The starting design is a nanobody (VHH) modelled against a DUF952 domain-containing protein from Streptacidiphilus.

Target sequence: MLFHLTPLDAWLEHPDRPYTTPSLALEGFIHCSADEDQALEVANARFRAARGPLMVLLVDEGVLDPPVRWEEAKDGGTYPHVYGPVNRAAVVGMLEVRRDAEGRWASLAVWS

Starting design: EVQLVESGGGLVQAGGSLRLSCVASGITIKNDQLAWYRQPPGNERDWVATILLGYAKYADSVKGRFTVSRDNAKNTLYLQMNSLEPEDTATYYCWDSDHEIWGQGTLVTVSS

Computed backbone of the complex, before any changes:
């Protein structure tokens, strides 16, 4: 199970097409995380000031069309990178990232 | 039988307004991701707006003029189109992302 952070607005664009990110165009891959802890670290590092709902897409690697490569980052962590647009059928769930009282991204919650 | 049926299209003068309806049958749409698309004559189908629960996203070309909404009691998706321009002339389609079905379309013609 891969965890992908996205603003809800980005997910809502062009829902009849595979999901893409600016990083796919600029870097050649979509950034994902291996688990909740890694996703929350990225949320606080890259999305601290985000407005509107911040979501985690739960991506089933077994349904995913593009290949996944596990690559080491500068922080020493190993991160899954999706080398192509995400077919939306591979997204099997969506969680909302919740802030704590200090405004830090602290937990994932079932969104309904 | 599952289907989406659009209505409310017609001829309108520039600056005018129309309200499109998309009535769903055979499914309940209240939790679905729903969208409006349009196909101008001789052009590709373009995304217009998406609604999921209480959140909506609009294409830049219609932001501030169009409003997407849903009436769960009537199982109906709406597109309120204000300040219409000749460039808004198109066949308008509704799309249910969760069931992957299109409506048959309703024609909107905006005369100058």
């Amino acid at each position: 199970m891969l965890f992908h952070l996205t603003p809800l607005d980005a997910w809502l664009e062009h829902p009849d097409r595979p999901y893409t990110t600016p990083s796919l165009a600029l870097e050649g891959f979509i950034h994902c995380s291996a688990d909740e802890d890694q996703a929350l670290e990225v949320a606080n590092a890259r999305f601290r000031a985000a407005r509107g709902p911040l979501m985690v897409l739960l991506v089933d690697e077994g349904v995913l069309d593009p290949p996944v490569r596990w690559e080491e980052a500068k922080d020493g962590g190993t991160y899954p990178h999706v080398y192509g647009p995400v077919n939306r059928a591979a997204v099997v769930g969506m969680l909302e990232v919740r802030r704590d009282a200090e405004g830090r991204w602290a937990s994932l919650a079932v969104w309904s | 039988e599952v289907q989406l049926v659009e209505s409310g299209g017609g001829l309108v003068q520039a600056g005018g307004s129309l309200r499109l309806s998309c009535v769903a049958s055979g499914i309940t749409i209240k939790n679905d991701q729903l969208a409006w698309y349009r196909q101008p004559p001789g052009n590709e189908r373009d995304w217009v707006a998406t609604i999921l629960l209480g959140y909506a996203k609009y294409a830049d070309s219609v932001k501030g003029r169009f409003t997407v909404s849903r009436d769960n009691a009537k199982n109906t998706l709406y597109l309120q189109m204000n300040s219409l321009e000749p460039e808004d002339t198109a066949t308008y389609y509704c799309w249910d992302s969760d069931h992957e079905i299109w409506g048959q379309g309703t024609l909107v013609t905006v005369s100058s």

All structures and outcomes here are computed, and none has been confirmed by experiment. Numbering runs sequentially along each chain, without an antibody scheme.

The binder's CDR2 covers a largely hydrophobic patch: Leu52 rests on target Leu12 and Trp111, Leu53 on target Trp111, and Tyr55 on target Leu8, Pro53 and Trp111. Binder Thr50 hydrogen-bonds to the backbone of target Leu12, and binder Lys57 forms a salt bridge with target Glu13. In CDR1, Gln33 hydrogen-bonds to target Trp11. Framework Tyr37 and CDR3 Trp95 meet target Asp16, while framework Trp47 lies against target Glu13 and His14.

Each variant makes substitutions in the parent sequence, meaning the best binder design so far, and is compared with it.

## Variant 1: position 33

Does Gln33→Met give this binder better predicted affinity than the parent sequence has?

Prediction: Yes, far better affinity. Methionine gives up the hydrogen bond to target Trp11 and instead packs against target Trp11, Leu12 and Pro15. Binder Ser97 also gains a hydrogen bond to the backbone of that proline. A flexible, nonpolar side chain probably suits this hydrophobic cluster better than an amide does. Met33 is carried forward.

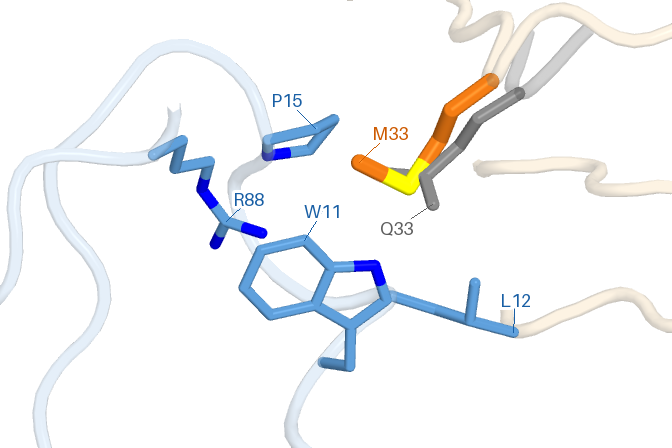
Gln33→Met, with the old side chain in gray, the new one in orange, and target Trp11, Leu12, Pro15 and Arg88 in blue. In every panel, a dashed line is a polar contact in that particular model; the text follows the consensus of the predictions, so the two can differ.

## Variant 2: position 52

Would Leu52→His hurt the binder's modelled grip on the target?

Prediction: Yes, it would weaken binding greatly. Leucine sits against target Leu12 and Trp111, whereas histidine only grazes those residues and target Met94. In this pose, the more polar ring seems to sacrifice packing without finding a hydrogen-bond partner.

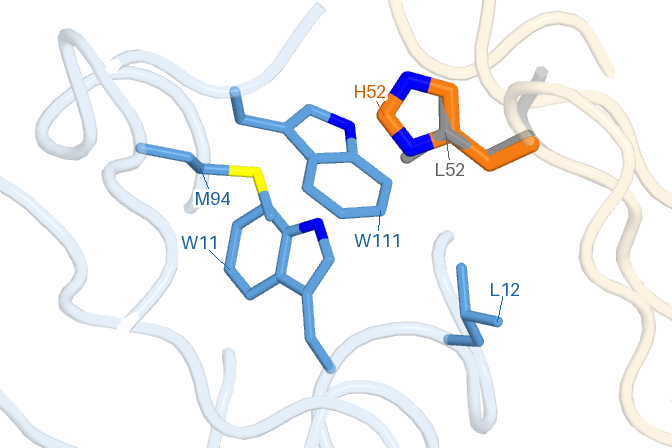
Leu52→His beside target Trp11, Leu12, Met94 and Trp111.

## Variant 3: positions 55 and 95

Tyr55→His with Trp95→Tyr: good idea or bad idea for binding?

Prediction: Bad idea; expected binding drops sharply. In the parent sequence, Tyr55 covers target Leu8, Pro53 and Trp111, and Trp95 leans on target Asp16. The variant cannot be placed reliably, so its contacts are unknown. Both substitutions shrink an aromatic side chain, but their effects cannot be separated.

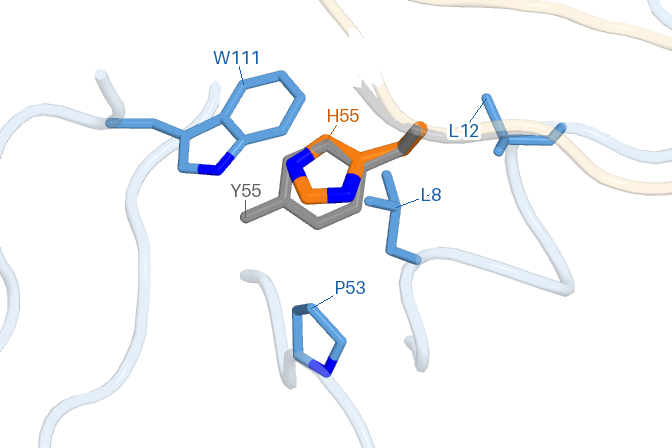
Tyr55→His, overlaid on the parent's pose, with target Leu8, Leu12, Pro53 and Trp111.

## Variant 4: position 53

In terms of predicted binding, is Leu53→Tyr an improvement or a regression?

Prediction: Neither; it performs about on par. Tyrosine keeps leucine's contact with target Trp111 and also reaches target Ser112. Elsewhere, binder Lys57 loses a salt bridge that it makes with target Asp9 in the parent sequence. The extra reach appears to bring no net benefit in this pose, and Leu53 stays.

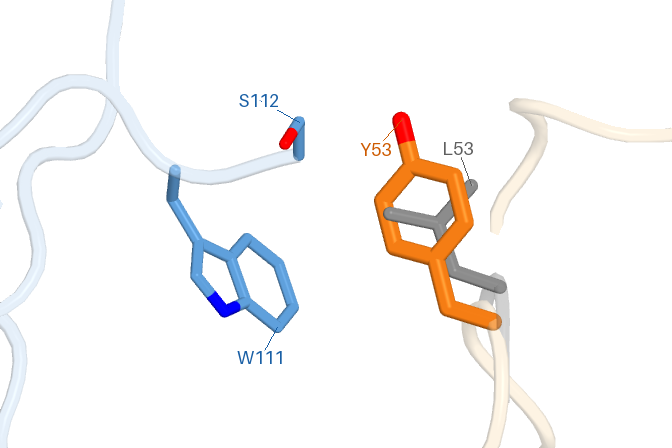
Leu53→Tyr beside target Trp111 and Ser112.

## Variant 5: position 53

How would you characterise the impact of Leu53→Phe on the modelled bound state?

Prediction: The bound state is about as stable as before. Like tyrosine, phenylalanine adds target Ser112 to the existing contact with target Trp111. A ring, with or without a hydroxyl, seems to offer little over leucine here, and the parent sequence stands.

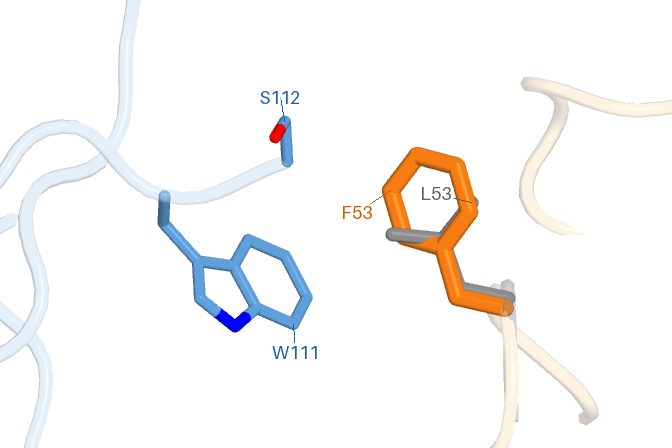
Leu53→Phe next to target Trp111 and Ser112.

## Variant 6: position 53

Does Leu53→Ile give better computed affinity than the parent sequence has?

Prediction: No, about equal affinity. Isoleucine rests on target Trp111 as leucine does, while the salt bridge from binder Lys57 to target Asp9 disappears. This suggests that several bulky side chains can supply the tryptophan contact. Leucine is kept.

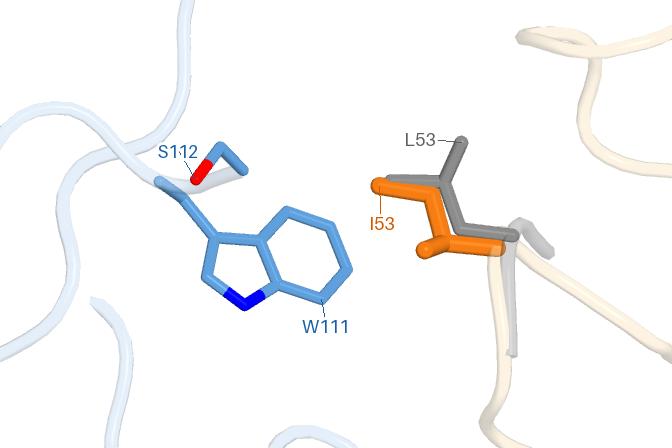
Leu53→Ile with target Trp111 and Ser112.

## Variant 7: positions 52 and 55

Would Leu52→Met together with Tyr55→Lys hurt the binder's predicted grip?

Prediction: Yes, it would weaken binding severely. The original pair covers target Leu8, Leu12, Pro53 and Trp111, but the variant finds no dependable binding position. Placing a charge against that hydrophobic patch is a plausible cause, although the methionine may contribute too.

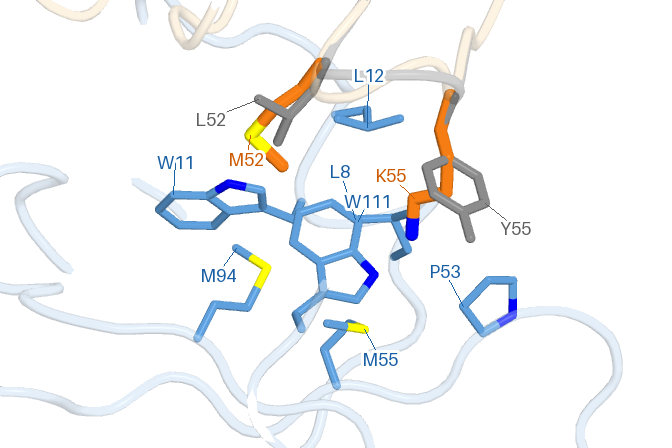
Leu52→Met and Tyr55→Lys, overlaid on the parent's pose, among target residues including Leu8, Leu12, Pro53 and Trp111.

## Variant 8: position 55

Tyr55→Ser: good idea or bad idea for binding?

Prediction: Bad idea; computed binding falls steeply. This substitution alone leaves the binder's placement uncertain. Serine is probably too small and polar to replace a ring spanning target Leu8, Pro53 and Trp111.

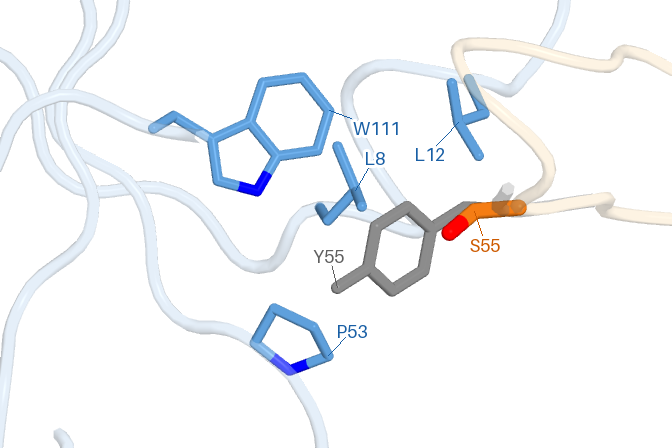
Tyr55→Ser, superimposed on the parent's pose, with target Leu8, Leu12, Pro53 and Trp111.

## Variant 9: position 55

For predicted binding, is Tyr55→Phe an improvement or a regression over the parent sequence?

Prediction: Neither; the two are roughly level. Phenylalanine preserves the packing against target Leu8, Pro53 and Trp111, which suggests that the ring matters more than the hydroxyl in this pose. Binder Trp47 gains contact with target Pro15, while binder Ser97 loses its hydrogen bond to that residue and binder Lys57 its salt bridge to target Asp9. Tyr55 stays.

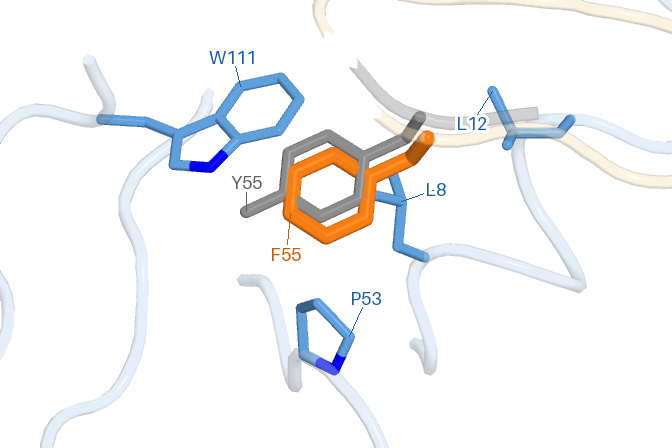
Tyr55→Phe beside target Leu8, Leu12, Pro53 and Trp111.

## Variant 10: position 55

What is the impact of Tyr55→Leu on the modelled bound state?

Prediction: The bound state is destabilised. Leucine still touches target Leu8 and Trp111 but no longer reaches target Pro53. The penalty is milder than with serine, so hydrophobicity probably does part of the job, with the ring's length and flat face supplying the rest.

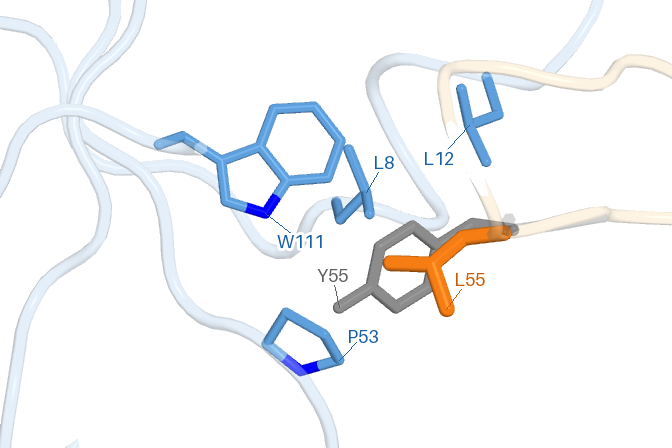
Tyr55→Leu near target Leu8, Leu12, Pro53 and Trp111.

## Variant 11: positions 52 and 57

Do Leu52→Phe and Lys57→Arg together give better predicted affinity than the parent sequence has?

Prediction: No, poorer affinity. Phenylalanine keeps the contacts with target Leu12 and Trp111 and adds target Met94, and arginine reproduces lysine's salt bridges to target Asp9 and Glu13. Target Pro15 gains packing from binder Trp47 but loses its hydrogen bond with binder Ser97. These contacts do not clearly explain the decline, and neither substitution can be singled out.

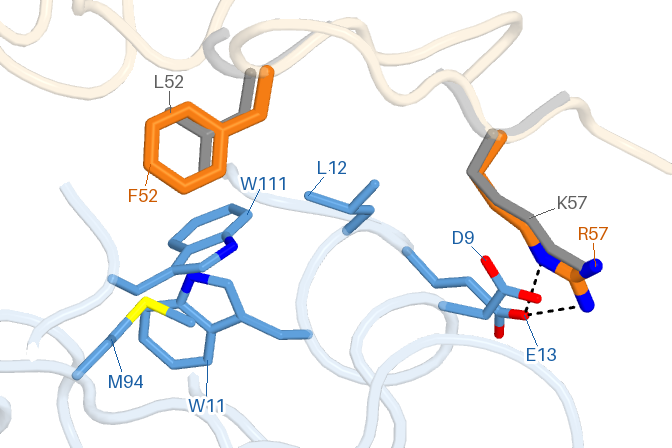
Leu52→Phe and Lys57→Arg with target Asp9, Trp11, Leu12, Glu13, Met94 and Trp111.

## Variant 12: positions 52 and 98

Would Leu52→His combined with Asp98→Asn hurt the binder's modelled grip?

Prediction: No, it would improve it. Where leucine lies on target Leu12 and Trp111, histidine hydrogen-bonds to target Trp11 and packs against it and target Met94. In CDR3, Asp98 has no consistent partner, but Asn98 meets target Ala89.

The surrounding contacts shift too. Binder Met33 reaches target Arg88, and binder Tyr37 and Trp47 close on target Pro15. Binder Trp47 leaves target Glu13 and His14, and binder Tyr55 leaves target Pro53.

Only Asn98 distinguishes this from variant 2, so removing that negative charge may let the binder settle where histidine has a partner. Whether Asn98 would help without His52 is untested. Both are carried forward.

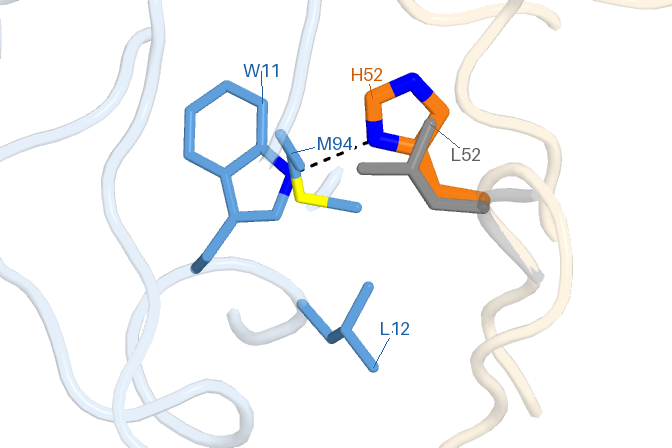
Leu52→His, with the old binder overlaid on the new pose, beside target Trp11, Leu12 and Met94.

## Variant 13: position 53

Leu53→Tyr in the new parent sequence: good idea or bad idea for binding?

Prediction: Good idea; expected affinity rises. In this parent, Leu53 rests on target Met94. Tyrosine packs against target Gly93, Met94 and Trp111 and hydrogen-bonds to the backbone of target Val92. The same substitution is neutral in variant 4, so the rearranged interface probably brings this strand within reach of the hydroxyl. Tyr53 is carried forward.

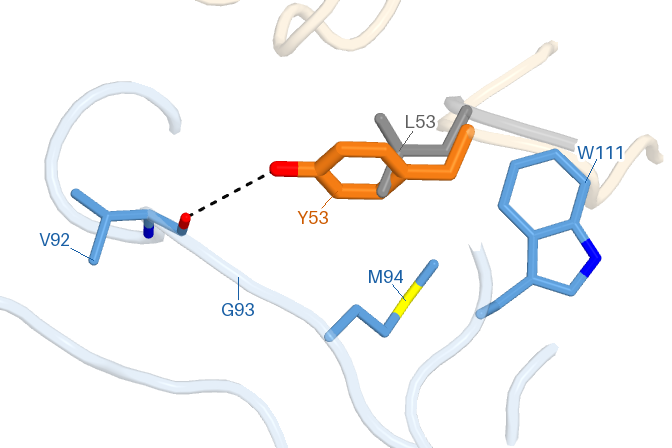
Leu53→Tyr beside target Val92, Gly93, Met94 and Trp111.

## Variant 14: position 55

In terms of computed binding, is Tyr55→Arg an improvement or a regression?

Prediction: A large regression. Binder Tyr55 now lies against target Leu8, Met55, Met94 and Trp111 and hydrogen-bonds to target Glu96. With arginine, no trustworthy complex emerges. Although arginine could in principle pair with the glutamate, its charge likely fits poorly among the hydrophobic neighbours.

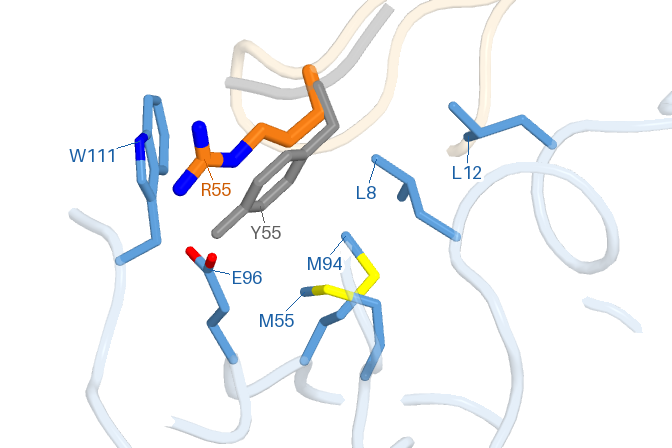
Tyr55→Arg, overlaid on the parent's pose, with target Leu8, Leu12, Met55, Met94, Glu96 and Trp111.

## Variant 15: position 98

How would you characterise the effect of Asn98→Tyr on the modelled bound state?

Prediction: The bound state is strongly destabilised. Both side chains touch target Ala89, so the contacts do not account for the loss. The larger ring may be hard to accommodate beside that helix.

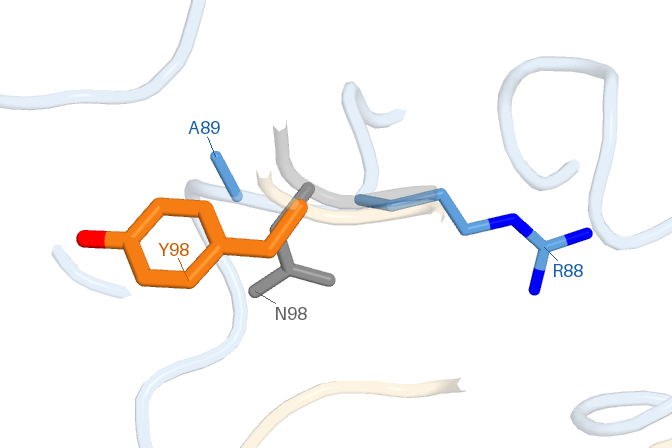
Asn98→Tyr next to target Arg88 and Ala89.

## Variant 16: positions 53 and 55

Do Tyr53→Leu and Tyr55→Thr give better predicted affinity than the parent sequence has?

Prediction: No, far poorer affinity. The binder adopts a different pose. Leu53 makes no lasting contact, losing tyrosine's packing and its hydrogen bond to target Val92. Thr55 touches only target Trp111, giving up target Leu8, Met55, Met94 and Glu96. Removing both rings probably leaves CDR2 poorly anchored, though each one's share is unknown.

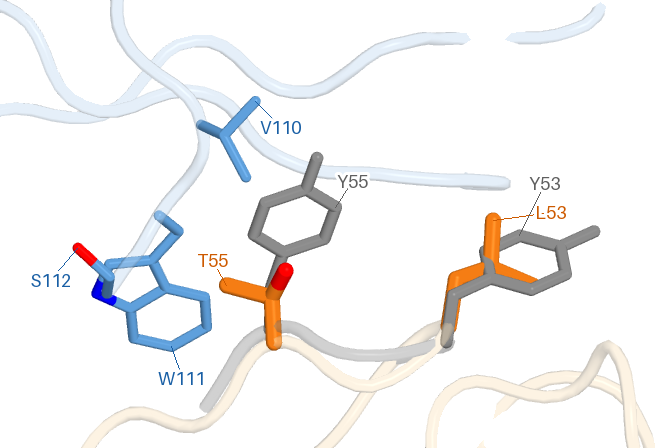
Tyr53→Leu and Tyr55→Thr, with the old binder overlaid on the new pose, near target Val110, Trp111 and Ser112.

## The best design

Variant 13 is the best overall, combining Gln33→Met, Leu52→His, Leu53→Tyr and Asp98→Asn. It is predicted to bind far better than the starting design, and its interface is modelled with confidence.

Final sequence: EVQLVESGGGLVQAGGSLRLSCVASGITIKNDMLAWYRQPPGNERDWVATIHYGYAKYADSVKGRFTVSRDNAKNTLYLQMNSLEPEDTATYYCWDSNHEIWGQGTLVTVSS

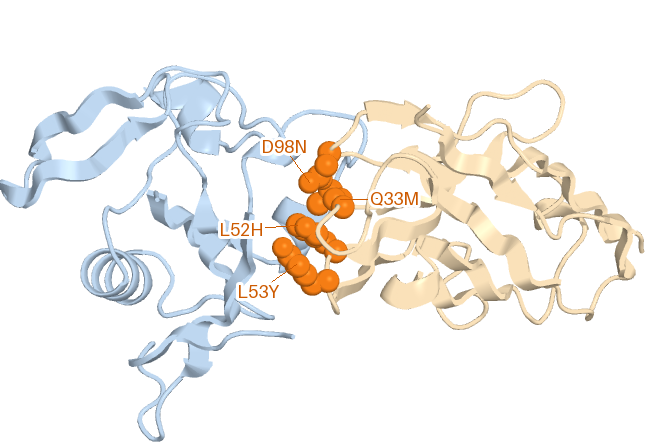
The whole final complex, with the target in pale blue, the binder in pale orange, and side chains that differ from the start as orange spheres.

## What this target wants

The predictions favor a nonpolar methionine at binder position 33, against target Trp11, Leu12 and Pro15, and a large aromatic ring at binder position 55, over target Leu8 and Trp111. Phenylalanine matches tyrosine there in the earlier pose, while in the final one tyrosine also hydrogen-bonds to target Glu96.

Other preferences depend on context. Binder His52, hydrogen-bonded to target Trp11, is favored alongside a small, neutral Asn98 in CDR3. With that pair present, tyrosine is favored at binder position 53, where it reaches the backbone of target Val92. Around these, binder Tyr37, Thr50, Trp95 and Ser97 supply hydrogen bonds to the target backbone at Leu12, Pro15 and Asp16.

The predictions disfavor small, aliphatic or positively charged side chains at binder position 55, a bulky tyrosine at 98, and histidine at 52 while 98 remains aspartate.